# Fitting a nanobody to a TolA domain

How can a protein grip a surface that mixes greasy aromatic rings, charged side chains and backbone hydrogen-bonding groups? Each asks for different chemistry, and a side chain that satisfies one may crowd its neighbours. Here a nanobody faces this problem on the cell envelope integrity TolA C-terminal domain-containing protein of Photobacterium leiognathi.

Target: MTQYSGVYMRLLREEMGNLSAYLGSECSLNMHLSDKGLVERVEMQSQSKLCRVAFNAIWEIAFFPLPADKQDADKLRDVKLLVSPQ

Starting nanobody: EVQLVESGGGLVQAGDSLRLSCTASGRIFSGNVVAWFRQAPGKEREFVSVISTNGGIADYADSVRGRFSISADSAKNTVYLQMNSLKPEDTAVYYCAVPDPSGSTISIYSAENYHWGQGTQVTVSS

Folding the sequences together gives this model.
């Protein structure tokens, strides 16, 4: 489970680009994926500029990879993402 | 600004096929997710189909599954809805849509927080 969270954060970070303007900020998002990894729903947990950037990036990515094992994939369909630029 | 243009609607008979097109222009906030909704007279807009244009992953409402097929041509910024075995109950204005960047919660199956095209009328006579 956690290794796929790292993959999702890497994809998100690549889409968001340079976050130096947001050092020290945090954003939490809930993301739901279909059984094929399609982004079905995204909820921002705060209204910060960082969260807006992250929210938009998720919809630009549009789908996230799931492991081939269905039981592992089902565990990863409800995802909490924490964006905390260092 | 996003501009979505649907085309391909018309009047057909039950059992016929139609192919709708949706072409996107301008900067779109989440151009890799495109949905079709439809609205029959007196009803709310309802989900029809969705695709991730970069991954080709699609989903369908149960009422159209097996009859409609969604596809994308990323080189043309165009998404298609192939509608086969049309029924009078498919009569509606069909809208293509993309997630609205100003929303705080978006679900692809709900009509809330989408940017919409102008719509194209599909009428299926018996």
């Amino acid at each position: 489970m956690t290794q796929y969270s790292g993959v999702y954060m890497r994809l998100l970070r690549e889409e968001m680009g340079n976050l130096s303007a947001y050092l020290g900020s945090e954003c939490s998002l809930n993301m739901h994926l279909s059984d094929k990894g399609l982004v079905e729903r995204v909820e921002m947990q705060s209204q910060s500029k960082l969260c807006r950037v992250a929210f938009n990036a998720i919809w630009e990515i549009a789908f996230f990879p799931l492991p081939a094992d269905k039981q592992d994939a089902d565990k990863l369909r409800d995802v909490k993402l924490l964006v905390s630029p260092q | 600004e996003v501009q979505l243009v649907e085309s391909g609607g018309g009047l057909v008979q039950a059992g016929d096929s139609l192919r709708l097109s949706c072409t996107a222009s301008g900067r779109i906030f989440s151009g890799n997710v495109v949905a079709w909704f439809r609205q029959a007279p007196g009803k709310e807009r309802e989900f029809v189909s969705v695709i991730s244009t970069n991954g080709g992953i699609a989903d369908y409402a149960d009422s159209v599954r097996g009859r409609f097929s969604i596809s994308a041509d990323s080189a043309k910024n165009t998404v298609y809805l192939q509608m086969n075995s049309l029924k009078p109950e498919d009569t509606a204005v069909y809208y293509c849509a993309v997630p609205d960047p100003s929303g705080s919660t978006i679900s692809i199956y709900s009509a809330e927080n989408y940017h919409w095209g102008q719509g194209t009328q599909v009428t299926v006579s018996s």

All structures and changes in binding are computed predictions, and none has been checked by experiment. Numbering is sequential along each chain, not by an antibody scheme. Mutations are always in the nanobody, and the starting design serves as the current lead until a mutant displaces it.

## 1. N32R, I108D, Y109L

Asn32 in CDR1 hydrogen-bonds to the backbone of target Glu60. In CDR3, Ile108 pairs its backbone with target Glu40 and packs against target Leu38, Glu40 and Trp59, while Tyr109 hydrogen-bonds to that glutamate. What do these three mutations do?

Result: The mutant is predicted to bind far more weakly, with no reliable pose. Asp108 would put a negative charge beside nonpolar groups and an acid, and leucine cannot replace tyrosine's hydroxyl.

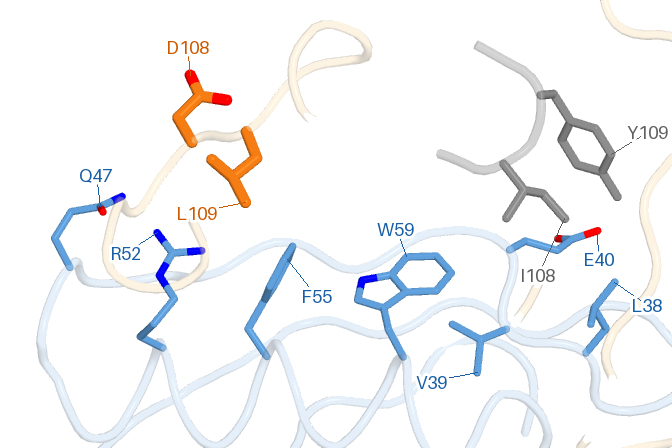
I108D and Y109L laid onto the earlier pose near target Leu38, Glu40 and Trp59, with old side chains gray, new ones orange and the target blue. Only one of the repeated predictions is pictured each time, with dashes for its possible hydrogen bonds; the discussion ignores those that don't recur across predictions.

## 2. S30R, G55L, I108W

Ser30 in CDR1 contacts target Trp59 and Glu60, Gly55 in CDR2 grazes target Phe63, and Ile108 lies against target Trp59. What happens when all three grow?

Result: The mutations are predicted to destabilize the complex severely, leaving its geometry uncertain. Tryptophan may overfill the space at 108, though the other changes could contribute.

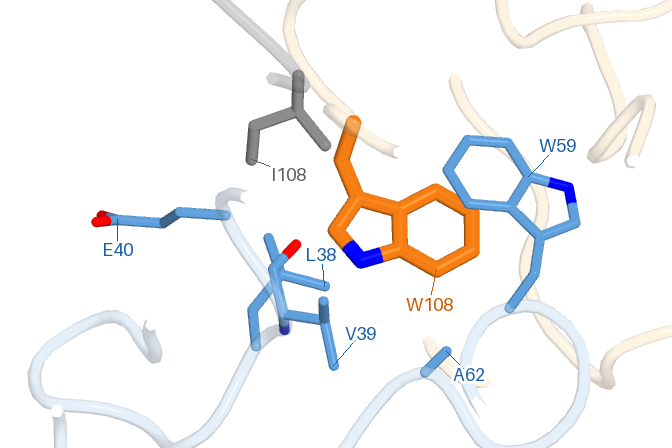
I108W beside target Leu38, Glu40 and Trp59.

## 3. F29D, Y109L

Phe29 in CDR1 rests on target Asn56, and Tyr109 on target Glu40. How does replacing both rings affect binding?

Result: Much weaker binding is predicted, and no dependable pose emerges. Lost ring packing or the missing hydroxyl could be responsible.

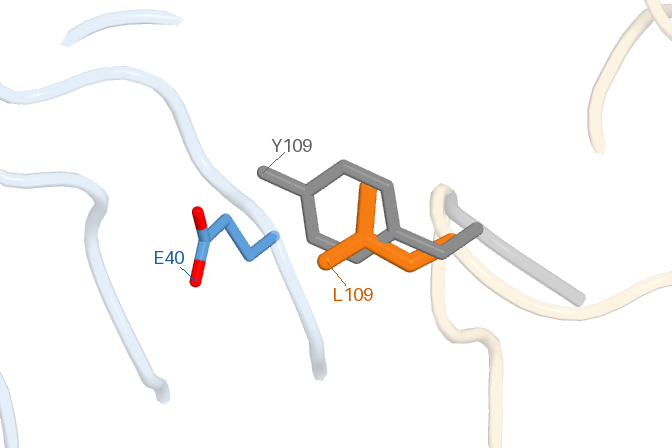
Y109L next to target Glu40.

## 4. I28H, S52F, I57E

Ile28 makes no lasting contact. In CDR2, Ser52 brushes target Leu38, Ala62 and Phe63, and Ile57 packs against target Lys36 and Phe63. What follows from adding two rings and an acid?

Result: This mutant is predicted to bind more weakly. His28 stays uninvolved and Phe52 reaches target Leu38, Trp59 and Ala62, but Glu57 keeps only target Phe63. Nanobody Asn54 loses its hydrogen bond to the backbone of target Ile61, suggesting that CDR2 is displaced.

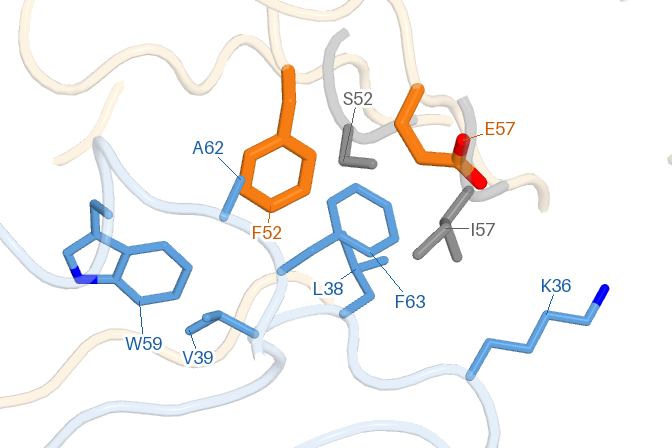
S52F and I57E among target Lys36, Leu38, Trp59 and Phe63.

## 5. S30L, I108P

Ser30 bonds through its backbone to target Glu60, as Ile108 does to target Glu40. How do leucine and proline fare here?

Result: A large destabilization of the complex is predicted, without a trustworthy pose. Proline lacks an amide hydrogen, so it probably disrupts the backbone pairing at 108.

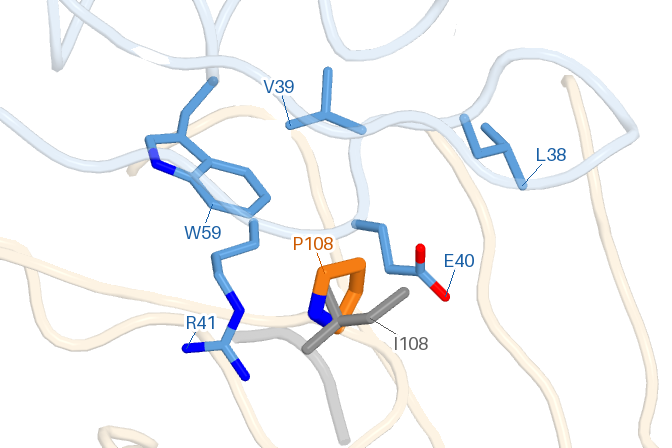
I108P near target Leu38, Glu40 and Trp59.

## 6. S52A, P101I

Ser52 only skims the target, and Pro101 in CDR3 makes a backbone hydrogen bond to target Arg52. What is the effect of alanine and isoleucine?

Result: The mutant is predicted to bind more tightly and becomes the current lead. Ala52 packs against target Ala62. Ile101 keeps the hydrogen bond and adds packing on target Phe55, Asn56 and Trp59, plausibly burying more of this aromatic helix face.

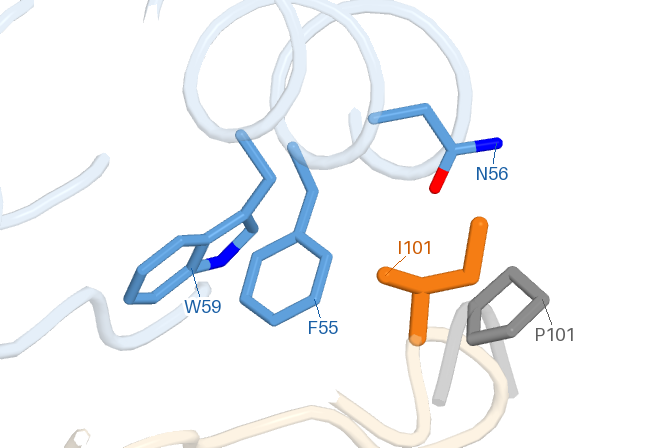
P101I with target Phe55, Asn56 and Trp59.

## 7. I101Y, S104A, I106V

Ile101 and Ile106 both touch target Phe55 and Trp59. The backbones of Ser104 and Ile106 pair with target Met44 and Val42, respectively. What if one side chain grows and two shrink?

Result: These mutations are predicted to stabilize the complex, and all three carry forward. Tyr101 and Val106 both meet the aromatic pair, Ala104 packs against target Gln47, and the backbone pairing survives. The smaller valine may make room for the ring.

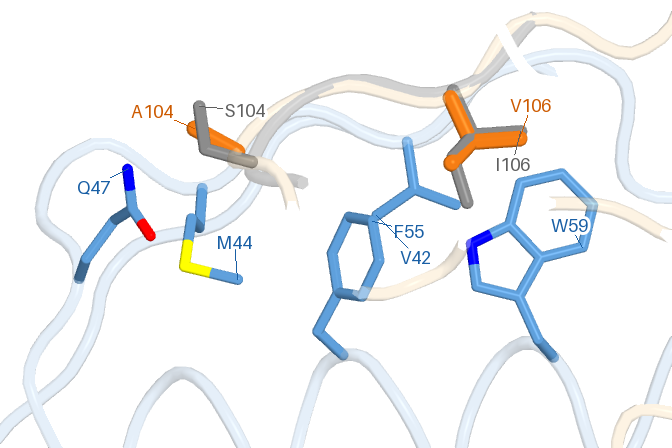
I106V and S104A beside target Val42, Met44, Gln47 and Trp59.

## 8. A52M, S102D

Ala52 now sits just at the edge of target Leu38, Ala62 and Phe63, and Ser102 bonds through its backbone to target Arg52. How does the site respond to a longer side chain and an acid?

Result: Predicted binding is far weaker, and the pose is unresolved. Methionine may crowd CDR2, as Phe52 perhaps did, but Asp102 cannot be excluded.

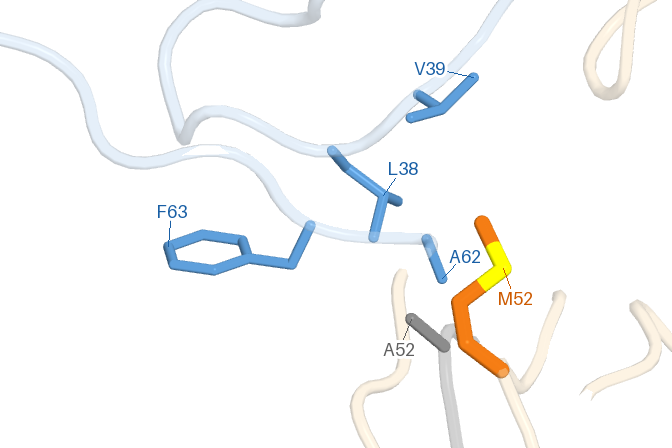
A52M near target Leu38, Ala62 and Phe63.

## 9. G55L, Y101F

Gly55 scarcely reaches target Phe63, while Tyr101 covers target Phe55 and Trp59. What comes of making both more hydrophobic?

Result: The mutant is predicted to bind much more weakly. Phe101 keeps tyrosine's contacts and Leu55 packs on target Phe63, yet nanobody Asn54 loses its bond to target Ile61. The CDR2 turn may need glycine's flexibility.

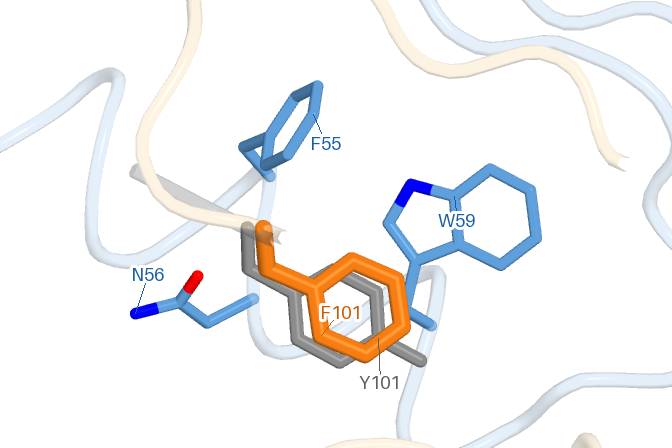
Y101F against target Phe55, Asn56 and Trp59.

## 10. S30E, V106I

Ser30 by now only grazes target Glu60, and Val106 lies against target Phe55 and Trp59. Do an added charge and a restored carbon matter?

Result: Predicted binding is essentially unchanged, so the current lead stays. Glu30 makes no lasting contact, and Ile106 matches valine's contacts, although nanobody Tyr101 loses target Phe55. Either branched residue appears to fit at 106.

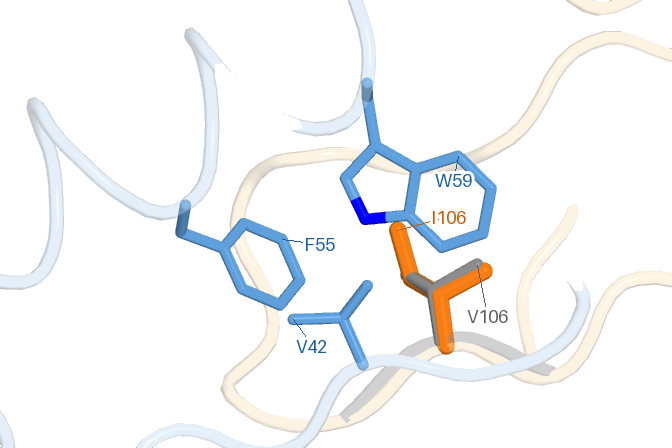
V106I with target Val42, Phe55 and Trp59.

## 11. Y101Q, A104S

Tyr101 packs on target Phe55 and Trp59, and Ala104 on target Gln47. What do glutamine and serine offer?

Result: They are predicted to destabilize the complex. Ser104 shifts its packing to target Met44, and Gln101 trades both aromatic partners for target Asn56. A polar amide is probably poor cover for those rings.

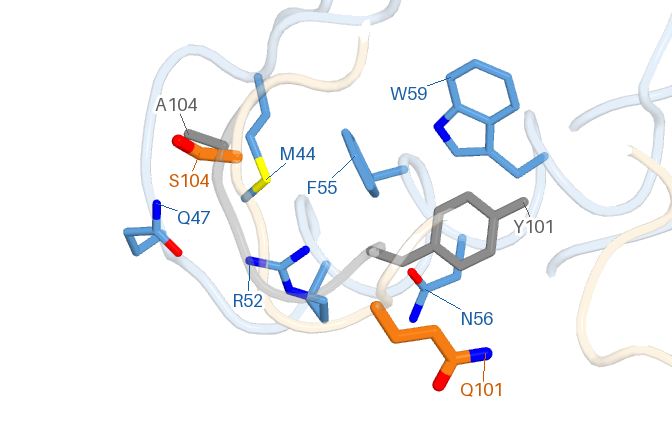
A104S and Y101Q near target Met44, Gln47, Phe55 and Trp59.

## 12. I57Y, G103F

Ile57 touches target Leu38 and Phe63, and Gly103 bonds through its backbone to target Arg52. What do two new rings change?

Result: Far weaker binding is predicted. Tyr57 adds target Lys36, but Phe103 gains no packing partner, and nanobody Tyr109 loses its hydrogen bond to target Glu40. The bulk may shift CDR3, though the contacts hardly explain so large a drop.

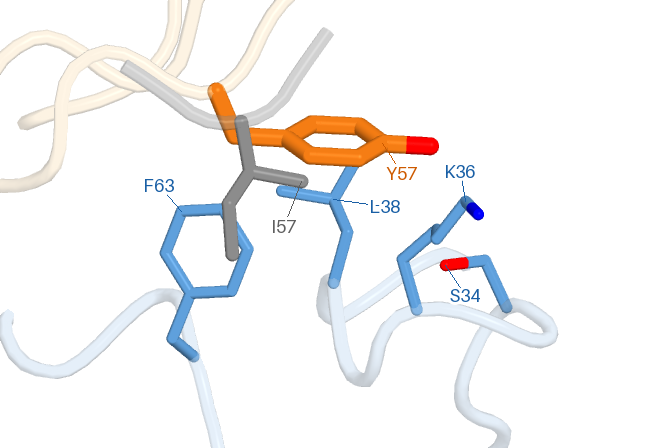
I57Y beside target Lys36, Leu38 and Phe63.

## 13. A58K, A104R, I108R

Ala58 in CDR2 brushes target Lys36, while Ala104 and Ile108 pair with target Met44 and Glu40. How are three positive charges received?

Result: The complex is predicted to be greatly destabilized, with no clear pose. Arg108 would forfeit compact nonpolar packing, and Lys58 may repel the target lysine.

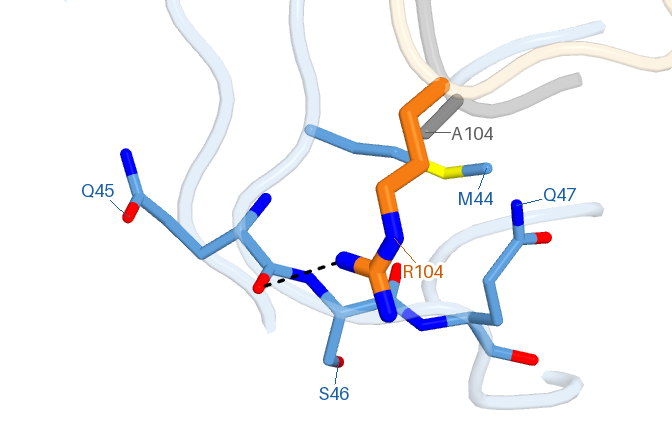
A104R near target Met44 and Gln47.

## 14. N54R, P99L, Y101I

Asn54 bonds to the backbone of target Ile61 and touches target Phe63. Pro99 in CDR3 now has no steady partner, and Tyr101 covers target Phe55 and Trp59. What results from changing all three?

Result: This mutant is predicted to bind more tightly and takes over as the current lead. Arg54 forms a salt bridge with target Glu15, Leu99 packs on target Trp59, and Ile101 meets target Asn56 and Trp59. Charge pairing and tryptophan burial may both help.

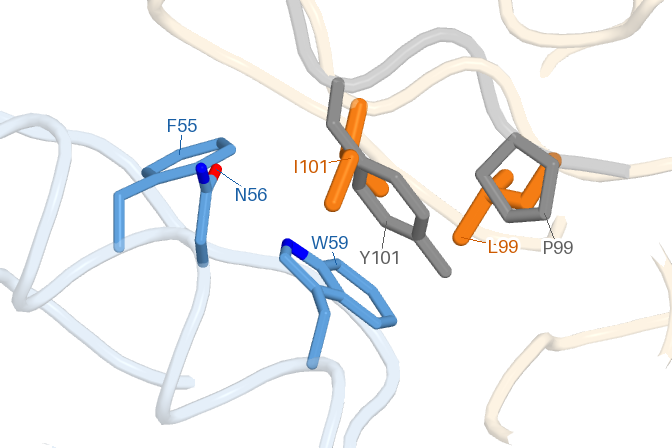
Y101I and P99L with target Phe55, Asn56 and Trp59.

## 15. V106W, I108Y

Val106 and Ile108 both touch target Trp59 while pairing with the target strand. How do aromatic replacements compare?

Result: The mutant is predicted to bind far more weakly and finds no convincing pose. The rings probably lack room between strand and helix.

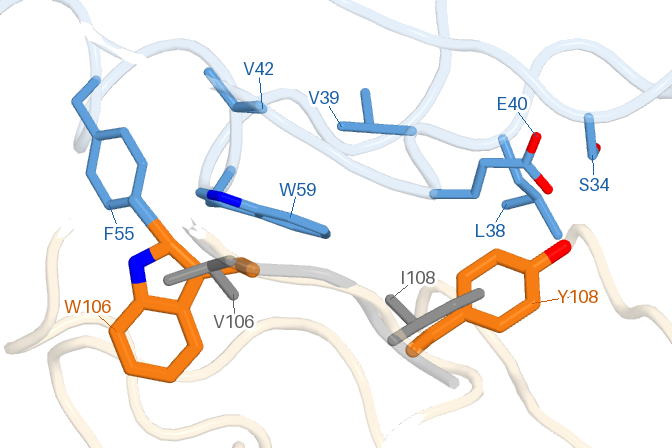
V106W and I108Y among target Glu40, Val42, Phe55 and Trp59.

## 16. S102N, T105V, S107P

Ser102 bonds to target Arg52, Thr105 rests on target Glu43, and Ser107 on target Arg41. What happens when all three hydroxyls go?

Result: Strong destabilization of the complex is predicted. Asn102 and Val105 keep their contacts, but Pro107 draws away from target Arg41. Proline may strain this paired segment.

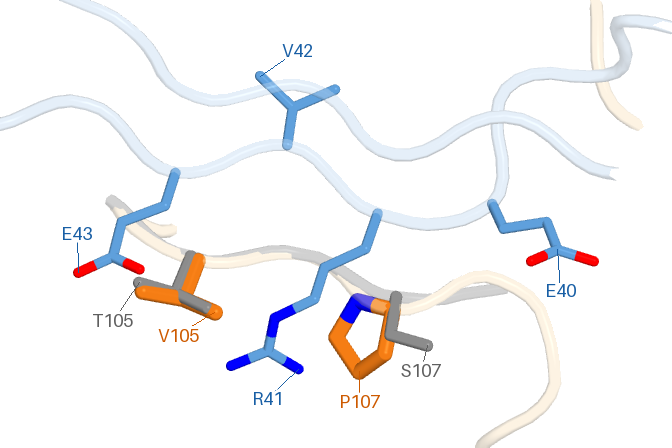
T105V and S107P along target Arg41, Val42 and Glu43.

## 17. I57V, G103A, S107D

Ile57 touches target Phe63, Gly103 bonds to target Arg52, and Ser107 lies against target Arg41. What do two small changes and an acid achieve?

Result: Binding is predicted to stay about the same, and the current lead stands. Val57 adds target Leu38, Ala103 keeps its bond, and Asp107 forms a salt bridge with target Arg41. Desolvating the charges may cancel that gain.

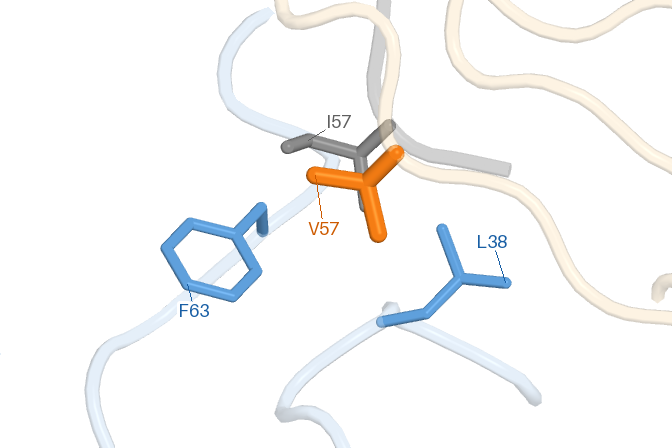
I57V beside target Leu38 and Phe63.

## What the target asks of a binder

Mutant 14 is the best overall and is predicted to bind far more tightly than the start. It carries S52A, N54R, P99L, P101I, S104A and I106V.

Final nanobody: EVQLVESGGGLVQAGDSLRLSCTASGRIFSGNVVAWFRQAPGKEREFVSVIATRGGIADYADSVRGRFSISADSAKNTVYLQMNSLKPEDTAVYYCAVLDISGATVSIYSAENYHWGQGTQVTVSS

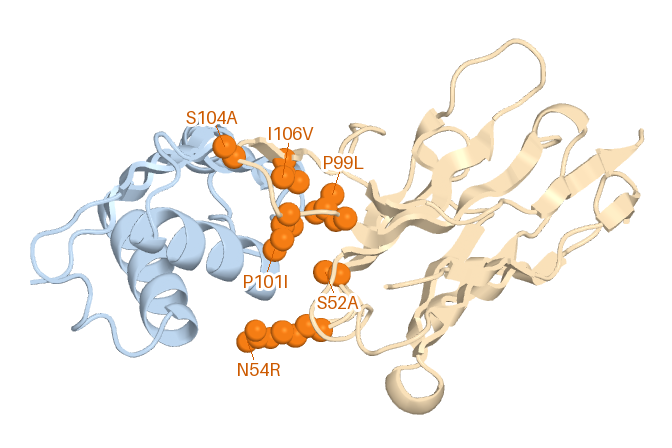
The final complex, with the target pale blue, the nanobody pale orange and its changed side chains as orange spheres.

The predictions favor a CDR3 that extends the target's sheet, pairing nanobody positions 104, 106 and 108 with target Met44, Val42 and Glu40, while the backbone at 101 to 103 holds target Arg52. Target Trp59 is the hydrophobic centre, best surrounded by nanobody Leu99, isoleucine or tyrosine at 101, valine or isoleucine at 106, and Ile108. At the margins, the predictions favor small residues at nanobody positions 52 and 103, Gly55, Arg54 facing target Glu15, and Tyr109 facing target Glu40.

They disfavor proline in the paired strand, rings at 106, charge or bulk at 108, and glutamine at 101. Because the mutations always come in groups, each of these preferences remains an inference.